# Side-chain changes in a minibinder designed against CheY

The starting design was a 63-residue minibinder that laid two helices against the chemotaxis protein CheY from Hyphomicrobium. All structures and binding effects described here were computed, and none was measured.

Target sequence: MKRCLIADKSEIIRTVARHYLEQAQVEVLEADSADAALALIRDKGTDAVILDWRLPGKTTIEILSALRFGDKAKRPLVIYATTENDPADLSRAFAAGANSYLMKPFDQSSFMESMANAGVAA

Starting design: MTEKERKALESWREDIKQISMLVNRLENEGGKMSKRERKALLNQIGLYIEEFIKIVKKHLREL

Predicted starting complex, target first:
Amino acid sequence: MKRCLIADKSEIIRTVARHYLEQAQVEVLEADSADAALALIRDKGTDAVILDWRLPGKTTIEILSALRFGDKAKRPLVIYATTENDPADLSRAFAAGANSYLMKPFDQSSFMESMANAGVAA
Amino acid sequence: MTEKERKALESWREDIKQISMLVNRLENEGGKMSKRERKALLNQIGLYIEEFIKIVKKHLREL
């Protein structure tokens, strides 16, 4: 994997996630809104997106639907980031197209485990 | 309050919640952790705090 988008309104989460990704030699893009995230995916392409469950502008379902509408070969892997271990919410995210999940806040071990589970570089 | 000030406070509140969750994890689960694991979590809390301070200083310069 060579490029990952961090889509989260939390600057601290984006900063910490960037730190871990760059240590693994992954290029990082950042967005703090749904529209910014979708634009970056469309215009630059990404191999993976860490998608926050409460990203401003669109619901998680709306964002995942927009990604599924695009070219399947260009569709990023989606890591659903949330602060709550809610099985119903996680199930809805996976049904909508998320490939893995990430509990916030994370340490390096849990972050890299989520990346590996999604098929993003370990 | 300006829009920039409101956005900064919202960001700081969210970031404080993330740090608080790490502290709560140590308090609630620390007894089940090895000394090595507790030290790693303490270091992680330190990292989040350090990054938060940088973020706040950046925001204050922009206000």

On the binder's first helix, Asp15, Gln18 and Ile19 gathered around target Ile12, while Met21 and Leu22 rested on the target loop containing Pro105. On the second helix, Tyr48 lay across target Ile12, Val16 and Pro105, and the binder's Lys58 and His59 made polar contacts with target Glu11. Each trial was compared with the parent sequence, meaning the best design up to that point.

## Trial 1: D15Y

The model predicted that D15Y weakened the interface. Binder Asp15 had hydrogen-bonded to target Ser10 and the backbone of Ile12, a typical role for aspartate near the start of a helix. The tyrosine variant could not be placed reliably, perhaps because the ring lacked room, and the starting design was retained.

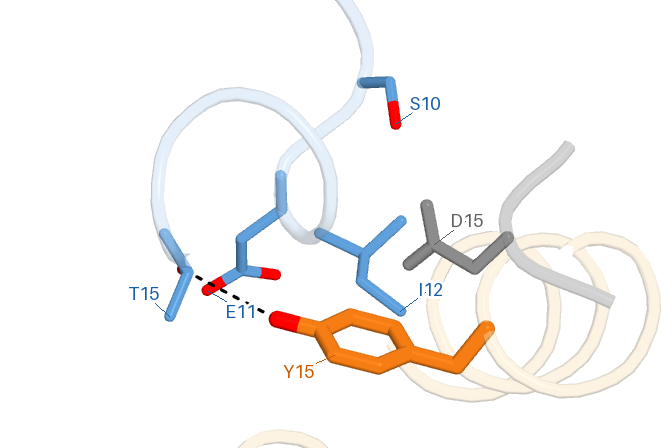
D15Y beside target Ser10, Glu11, Ile12 and Thr15, with the old side chain in gray, the new one in orange and target residues in blue. In every panel, a dashed line is a polar contact in that particular model; only those that persist from model to model count as bonds in the text.

## Trial 2: Q18W

Under Q18W, the predicted interaction was strongly favoured. Gln18, on the binder's first helix, had touched target Ile12 and Ile13. Tryptophan kept those contacts, reached target Thr83, Lys104 and Pro105, and hydrogen-bonded to target Ser10, which lost its bond to binder Asp15. The broad indole ring probably filled space between the target's helix and loops that glutamine had left open. This variant became the parent sequence.

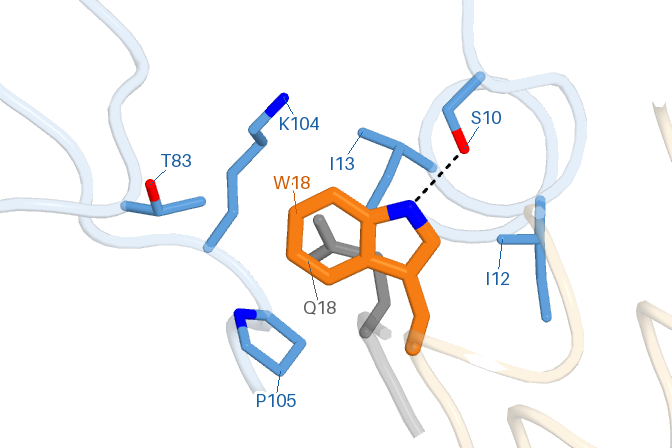
Q18W among target Ser10, Ile12, Ile13, Thr83, Lys104 and Pro105.

## Trial 3: E14N

After E14N, the modelled interaction was essentially undisturbed. Binder Glu14 had no lasting target contact in the parent sequence, whereas asparagine hydrogen-bonded to target Ser10. An exposed hydrogen bond competes with water, which may be why it added so little. The change was not kept.

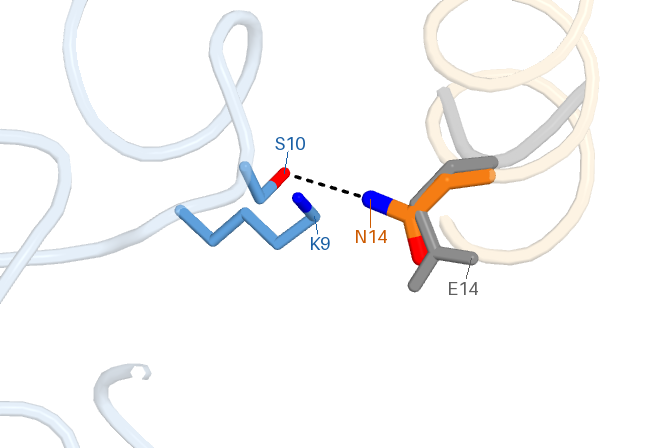
E14N near target Lys9 and Ser10.

## Trial 4: D15Y

Benchmarked against the parent sequence, now carrying Trp18, D15Y ranked far lower for predicted binding. Binder Asp15 had still touched target Ile12 and bonded to its backbone. Tyrosine again gave no dependable pose, consistent with a cramped site, and was discarded.

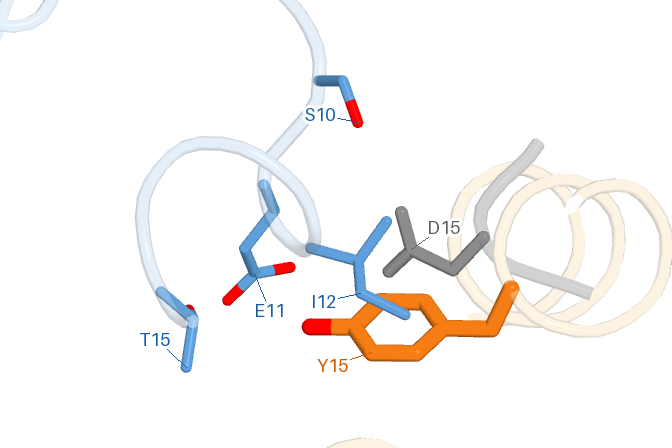
D15Y shown with target Ser10, Glu11, Ile12 and Thr15.

## Trial 5: Y48V

Carrying Y48V, the binder was expected to engage the target much less readily. Binder Tyr48 had combined nonpolar packing on target Ile12, Val16 and Pro105 with a hydrogen bond to the backbone of target Phe106. Valine has neither the reach nor the hydroxyl for that job, a plausible explanation, although the variant gave no trustworthy structure. Tyrosine stayed.

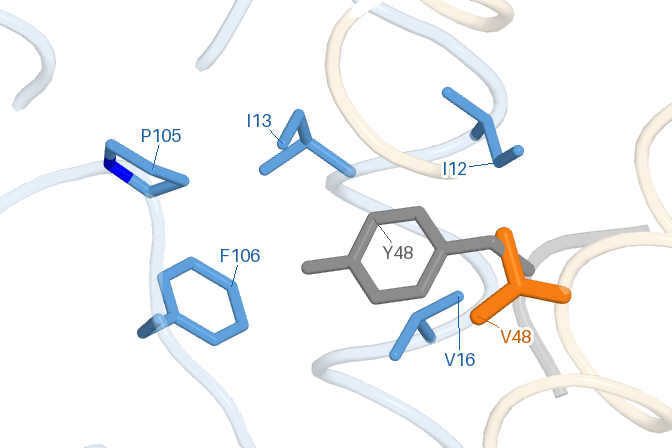
Y48V facing target Ile12, Val16, Pro105 and Phe106.

## Trial 6: S11F/Q44G/I55N

When S11F/Q44G/I55N was introduced, the computed verdict for binding was little change. Binder Phe11 found no stable partner, Gly44 gave up glutamine's bond to the target Phe106 backbone, and Asn55 only grazed target Glu11 and Ile12. Other contacts with target Ile12 also faded, but binder Arg25, Leu41 and Leu47 picked up target Pro105, Asp107 and Val16, respectively. Gains may have offset losses, and the parent sequence was kept.

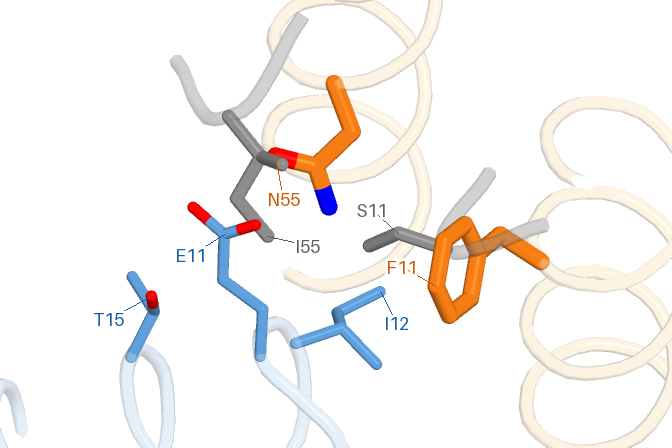
I55N and S11F near target Glu11, Ile12 and Thr15.

## Trial 7: S11N/F52W/I55A

According to the model, S11N/F52W/I55A greatly weakened the interface. Binder Ala55 kept contact with target Glu11 but lost isoleucine's packing on Ile12 and Thr15. Binder Trp52 settled against target Ile12, and binder Asn11 brushed target Lys9. Lost packing or the bulk of tryptophan could have been responsible, but neither was isolated. The set was dropped.

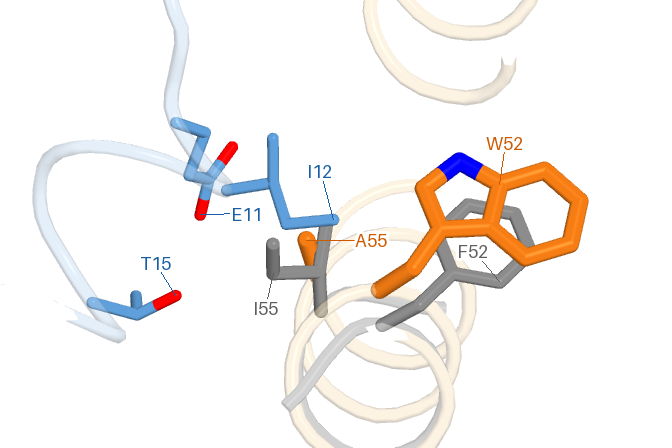
I55A and F52W beside target Glu11, Ile12 and Thr15.

## Trial 8: F52S

Under F52S, the predicted interaction was disfavoured. Both side chains at this second-helix position only skimmed target Ile12, so direct contacts explained little. Binder Asp15 did lose its bond to the target Ile12 backbone, suggesting that phenylalanine helped hold neighbouring binder residues in place. It was retained.

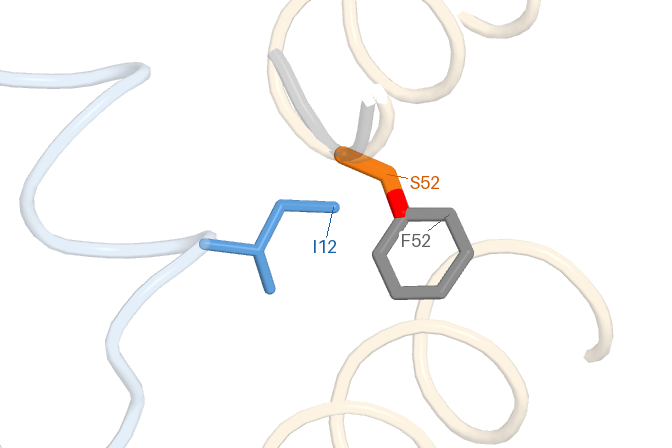
F52S next to target Ile12.

## Trial 9: S11N/L47K/Y48N

Owing to S11N/L47K/Y48N, the modelled interaction was undermined. Binder Lys47 abandoned leucine's packing on target His19 and Tyr20, and binder Asn48 kept only target Ile12. The binder's Trp18 and Leu22 also lost contacts with the target loops. New hydrogen bonds, from binder Asn11 to the target Glu11 backbone and from binder Asp15 to target Ser10, apparently could not compensate. The parent sequence stood.

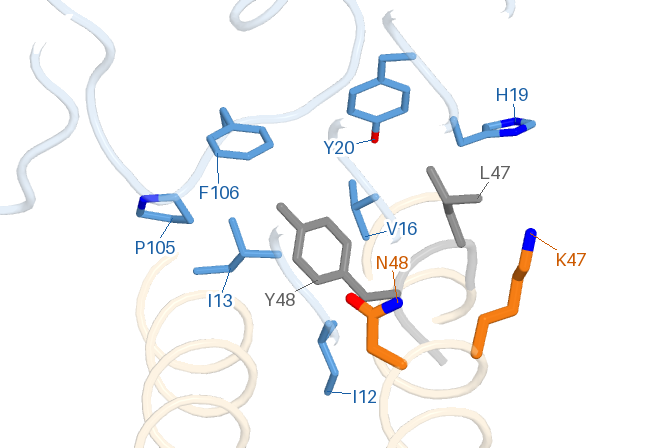
Y48N and L47K with target Ile12, Val16, His19, Tyr20, Pro105 and Phe106.

## Trial 10: K58V

Compared with the parent sequence, K58V ranked about equally for predicted binding. Valine removed the salt bridge from binder Lys58 to target Glu11, and binder Asp15 now sat near that like-charged glutamate. The bridge seemed to contribute little, as is common for charge pairs exposed to water. The change was not carried forward.

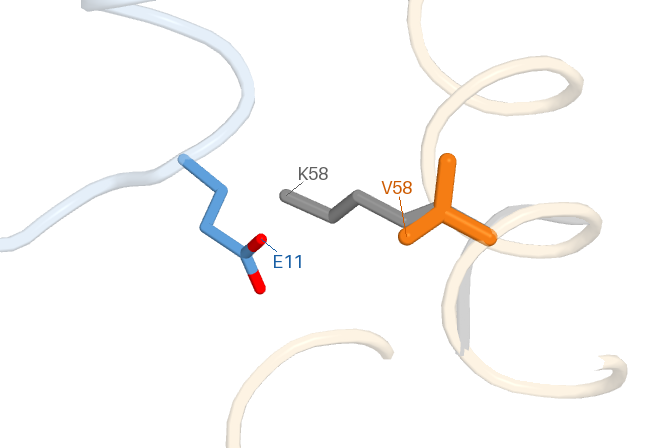
K58V opposite target Glu11.

## Trial 11: E51L

With E51L, the binder was predicted to bind more readily. Glu51, on the binder's second helix, had lain against target Thr15 and Val16, and leucine extended that packing to target His19. A nonpolar side chain probably suited this patch better than a carboxylate, which is costly to remove from water. Although binder Ile19 and Tyr48 slipped off target Ile12, and binder Met21 eased away from target Pro105, this variant became the parent sequence.

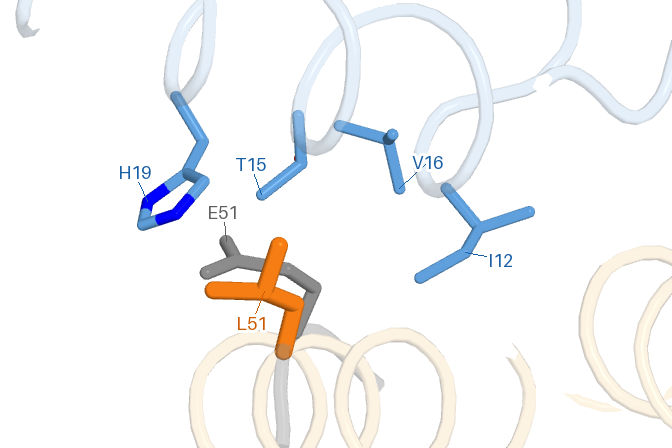
E51L against target Ile12, Thr15, Val16 and His19.

## Trial 12: E14N/W18S/A40R

Once E14N/W18S/A40R was introduced, the computed verdict for binding was impairment. Binder Ser18 made only glancing contact with the surface that tryptophan had covered. Binder Asn14 had no consistent partner, and binder Arg40 scarcely reached target Asp107. Losing the indole was the likeliest cause, though this trial alone could not separate the changes. None was kept.

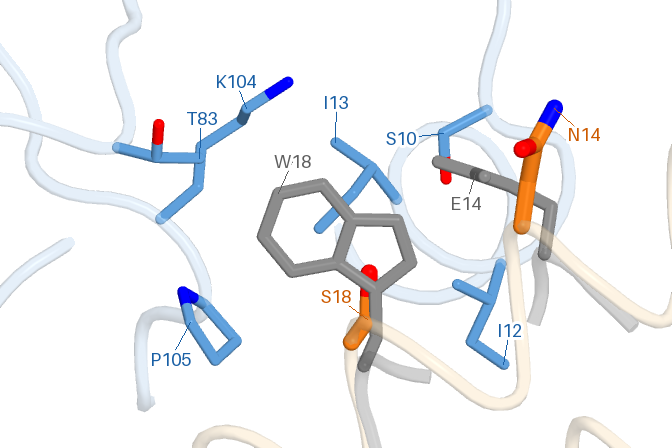
W18S and E14N with target Ser10, Ile12, Ile13, Thr83, Lys104 and Pro105.

## Trial 13: M21L/Y48F/L51V

The model predicted that M21L/Y48F/L51V weakened the interface. Lacking a hydroxyl, binder Phe48 lost the bond to the target Phe106 backbone, left Pro105 and lay on target Ile12, Ile13 and Val16. Binder Val51 traded target His19 for Ile12, while binder Leu21 met target Pro105. The missing hydroxyl or valine's shorter reach may have mattered, and the parent sequence remained.

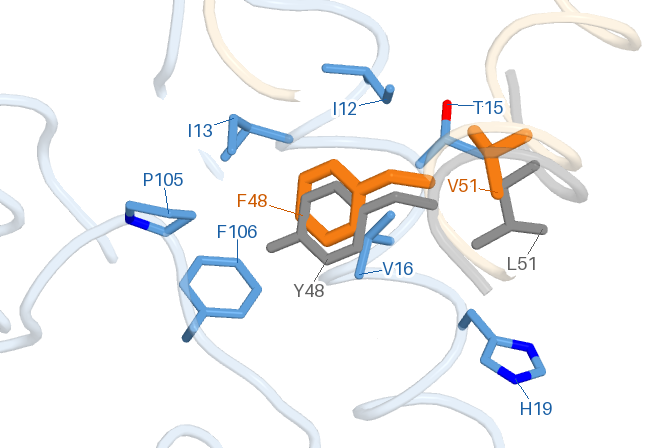
Y48F and L51V among target Ile12, Val16, His19, Pro105 and Phe106.

## Trial 14: L22D

Under L22D, the predicted interaction was heavily disfavoured. Leu22, on the binder's first helix, had covered the nonpolar ring of target Pro105. No reliable pose emerged for aspartate, but a charge there would presumably shed water without gaining a partner. Leucine was kept.

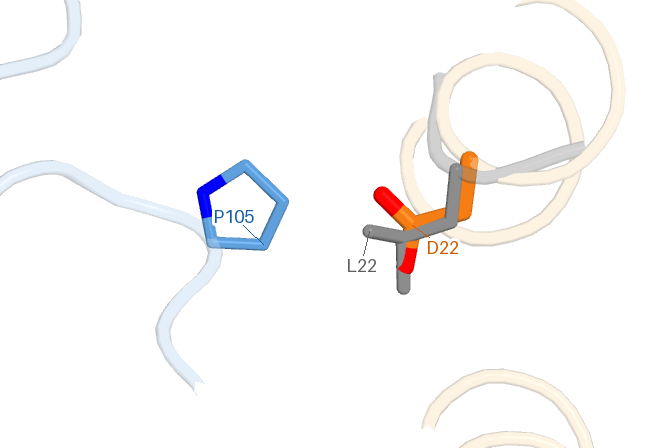
L22D, overlaid on the pose of the parent sequence, beside target Pro105.

## Trial 15: W18S

As a result of W18S alone, the modelled interaction was severely undermined. Binder Trp18 had spanned from target Ile12 and Ile13 to Thr83, Lys104 and Pro105, and with serine the complex had no convincing arrangement. Together with the glutamine comparison, this suggested that the position needed a large ring more than a polar group. Tryptophan stayed.

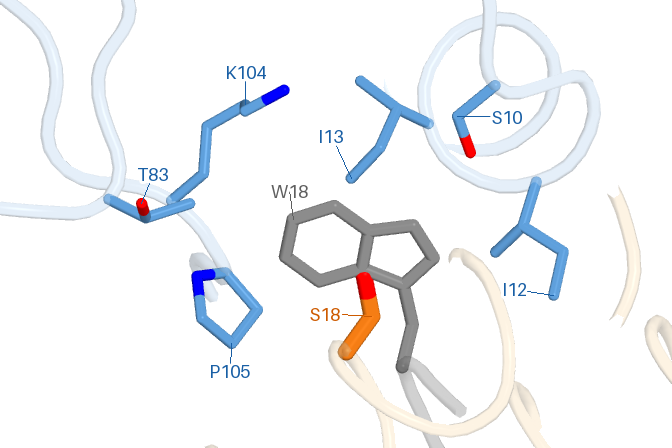
W18S amid target Ser10, Ile12, Ile13, Thr83, Lys104 and Pro105.

## Trial 16: E14N/D15G/A40R

Set against the parent sequence, E14N/D15G/A40R ranked higher for predicted binding. Binder Asn14 touched and hydrogen-bonded to target Ser10, while Arg40, on the binder's second helix, formed a salt bridge with target Asp107 and a hydrogen bond to target Ser109. Binder Gly15 surrendered the bond to the target Ile12 backbone, but its small size may have eased the fit where tyrosine had seemed too large. No single change could be credited, and all three entered the parent sequence.

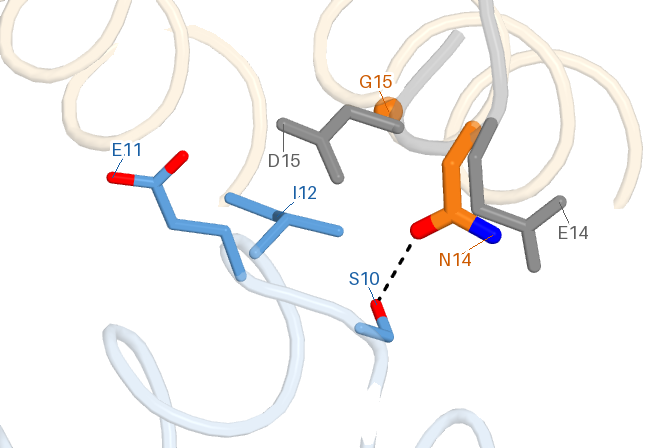
E14N and D15G near target Ser10, Glu11 and Ile12.

## Trial 17: L51V/K58R/H59N

Bearing L51V/K58R/H59N, the binder was expected to bind less readily. Binder Val51 again exchanged target His19 for Ile12, and binder Ile55 lost target Thr15. Binder Arg58 preserved the salt bridge to target Glu11, but binder Asn59 lost histidine's hydrogen bond to it. L51V had now appeared in two lower-ranked sets, which hinted at a preference for leucine without proving it. The changes were set aside.

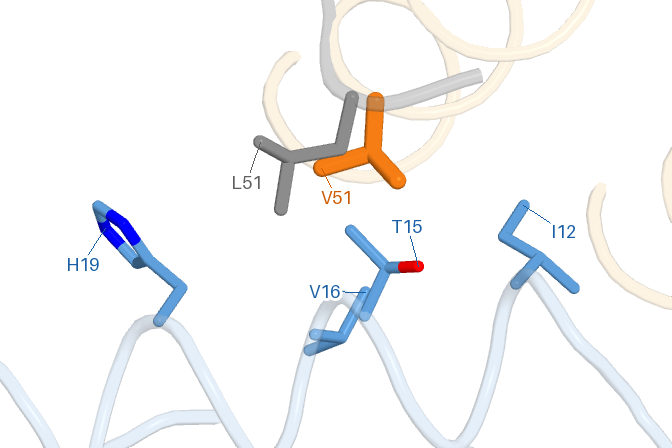
L51V beside target Ile12, Thr15, Val16 and His19.

## The final design and what CheY wants from a binder

The best design overall came from trial 16 and carried E14N/D15G/Q18W/A40R/E51L. It ranked far above the start for predicted binding, and its interface was modelled with confidence.

Final design: MTEKERKALESWRNGIKWISMLVNRLENEGGKMSKRERKRLLNQIGLYIELFIKIVKKHLREL

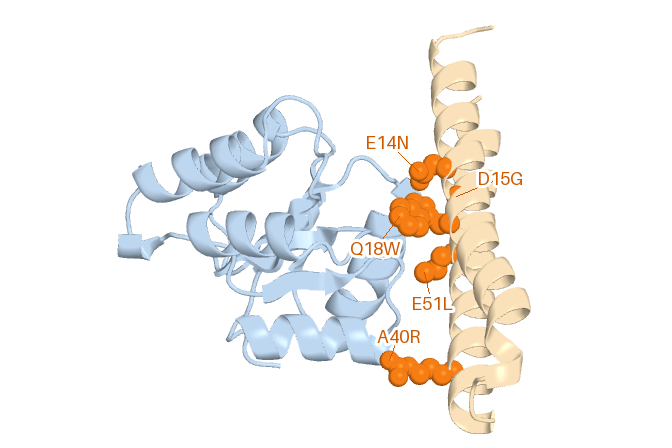
The final complex, with the target in pale blue, the binder in pale orange and side chains that differ from the start as orange spheres.

The predictions favoured a largely nonpolar centre joining the target's Ile12 helix to its Pro105 loop. On the binder, that meant tryptophan at 18 to span the two, leucine at 22 against the proline, and tyrosine at 48 for both packing and a backbone hydrogen bond. Leucine suited position 51, facing target Thr15, Val16 and His19, and phenylalanine at binder position 52 appeared to give indirect support.

Around that centre, the predictions favoured binder Asn14, Gly15 and Arg40 as a group. Binder Leu47 and Ile55 added packing, though neither was tested alone, and the salt bridge from binder Lys58 seemed dispensable. The changes to avoid in the binder were a bulky ring at 15, a negative charge at 22 or 51, and small side chains in place of the aromatics at 18, 48 and 52.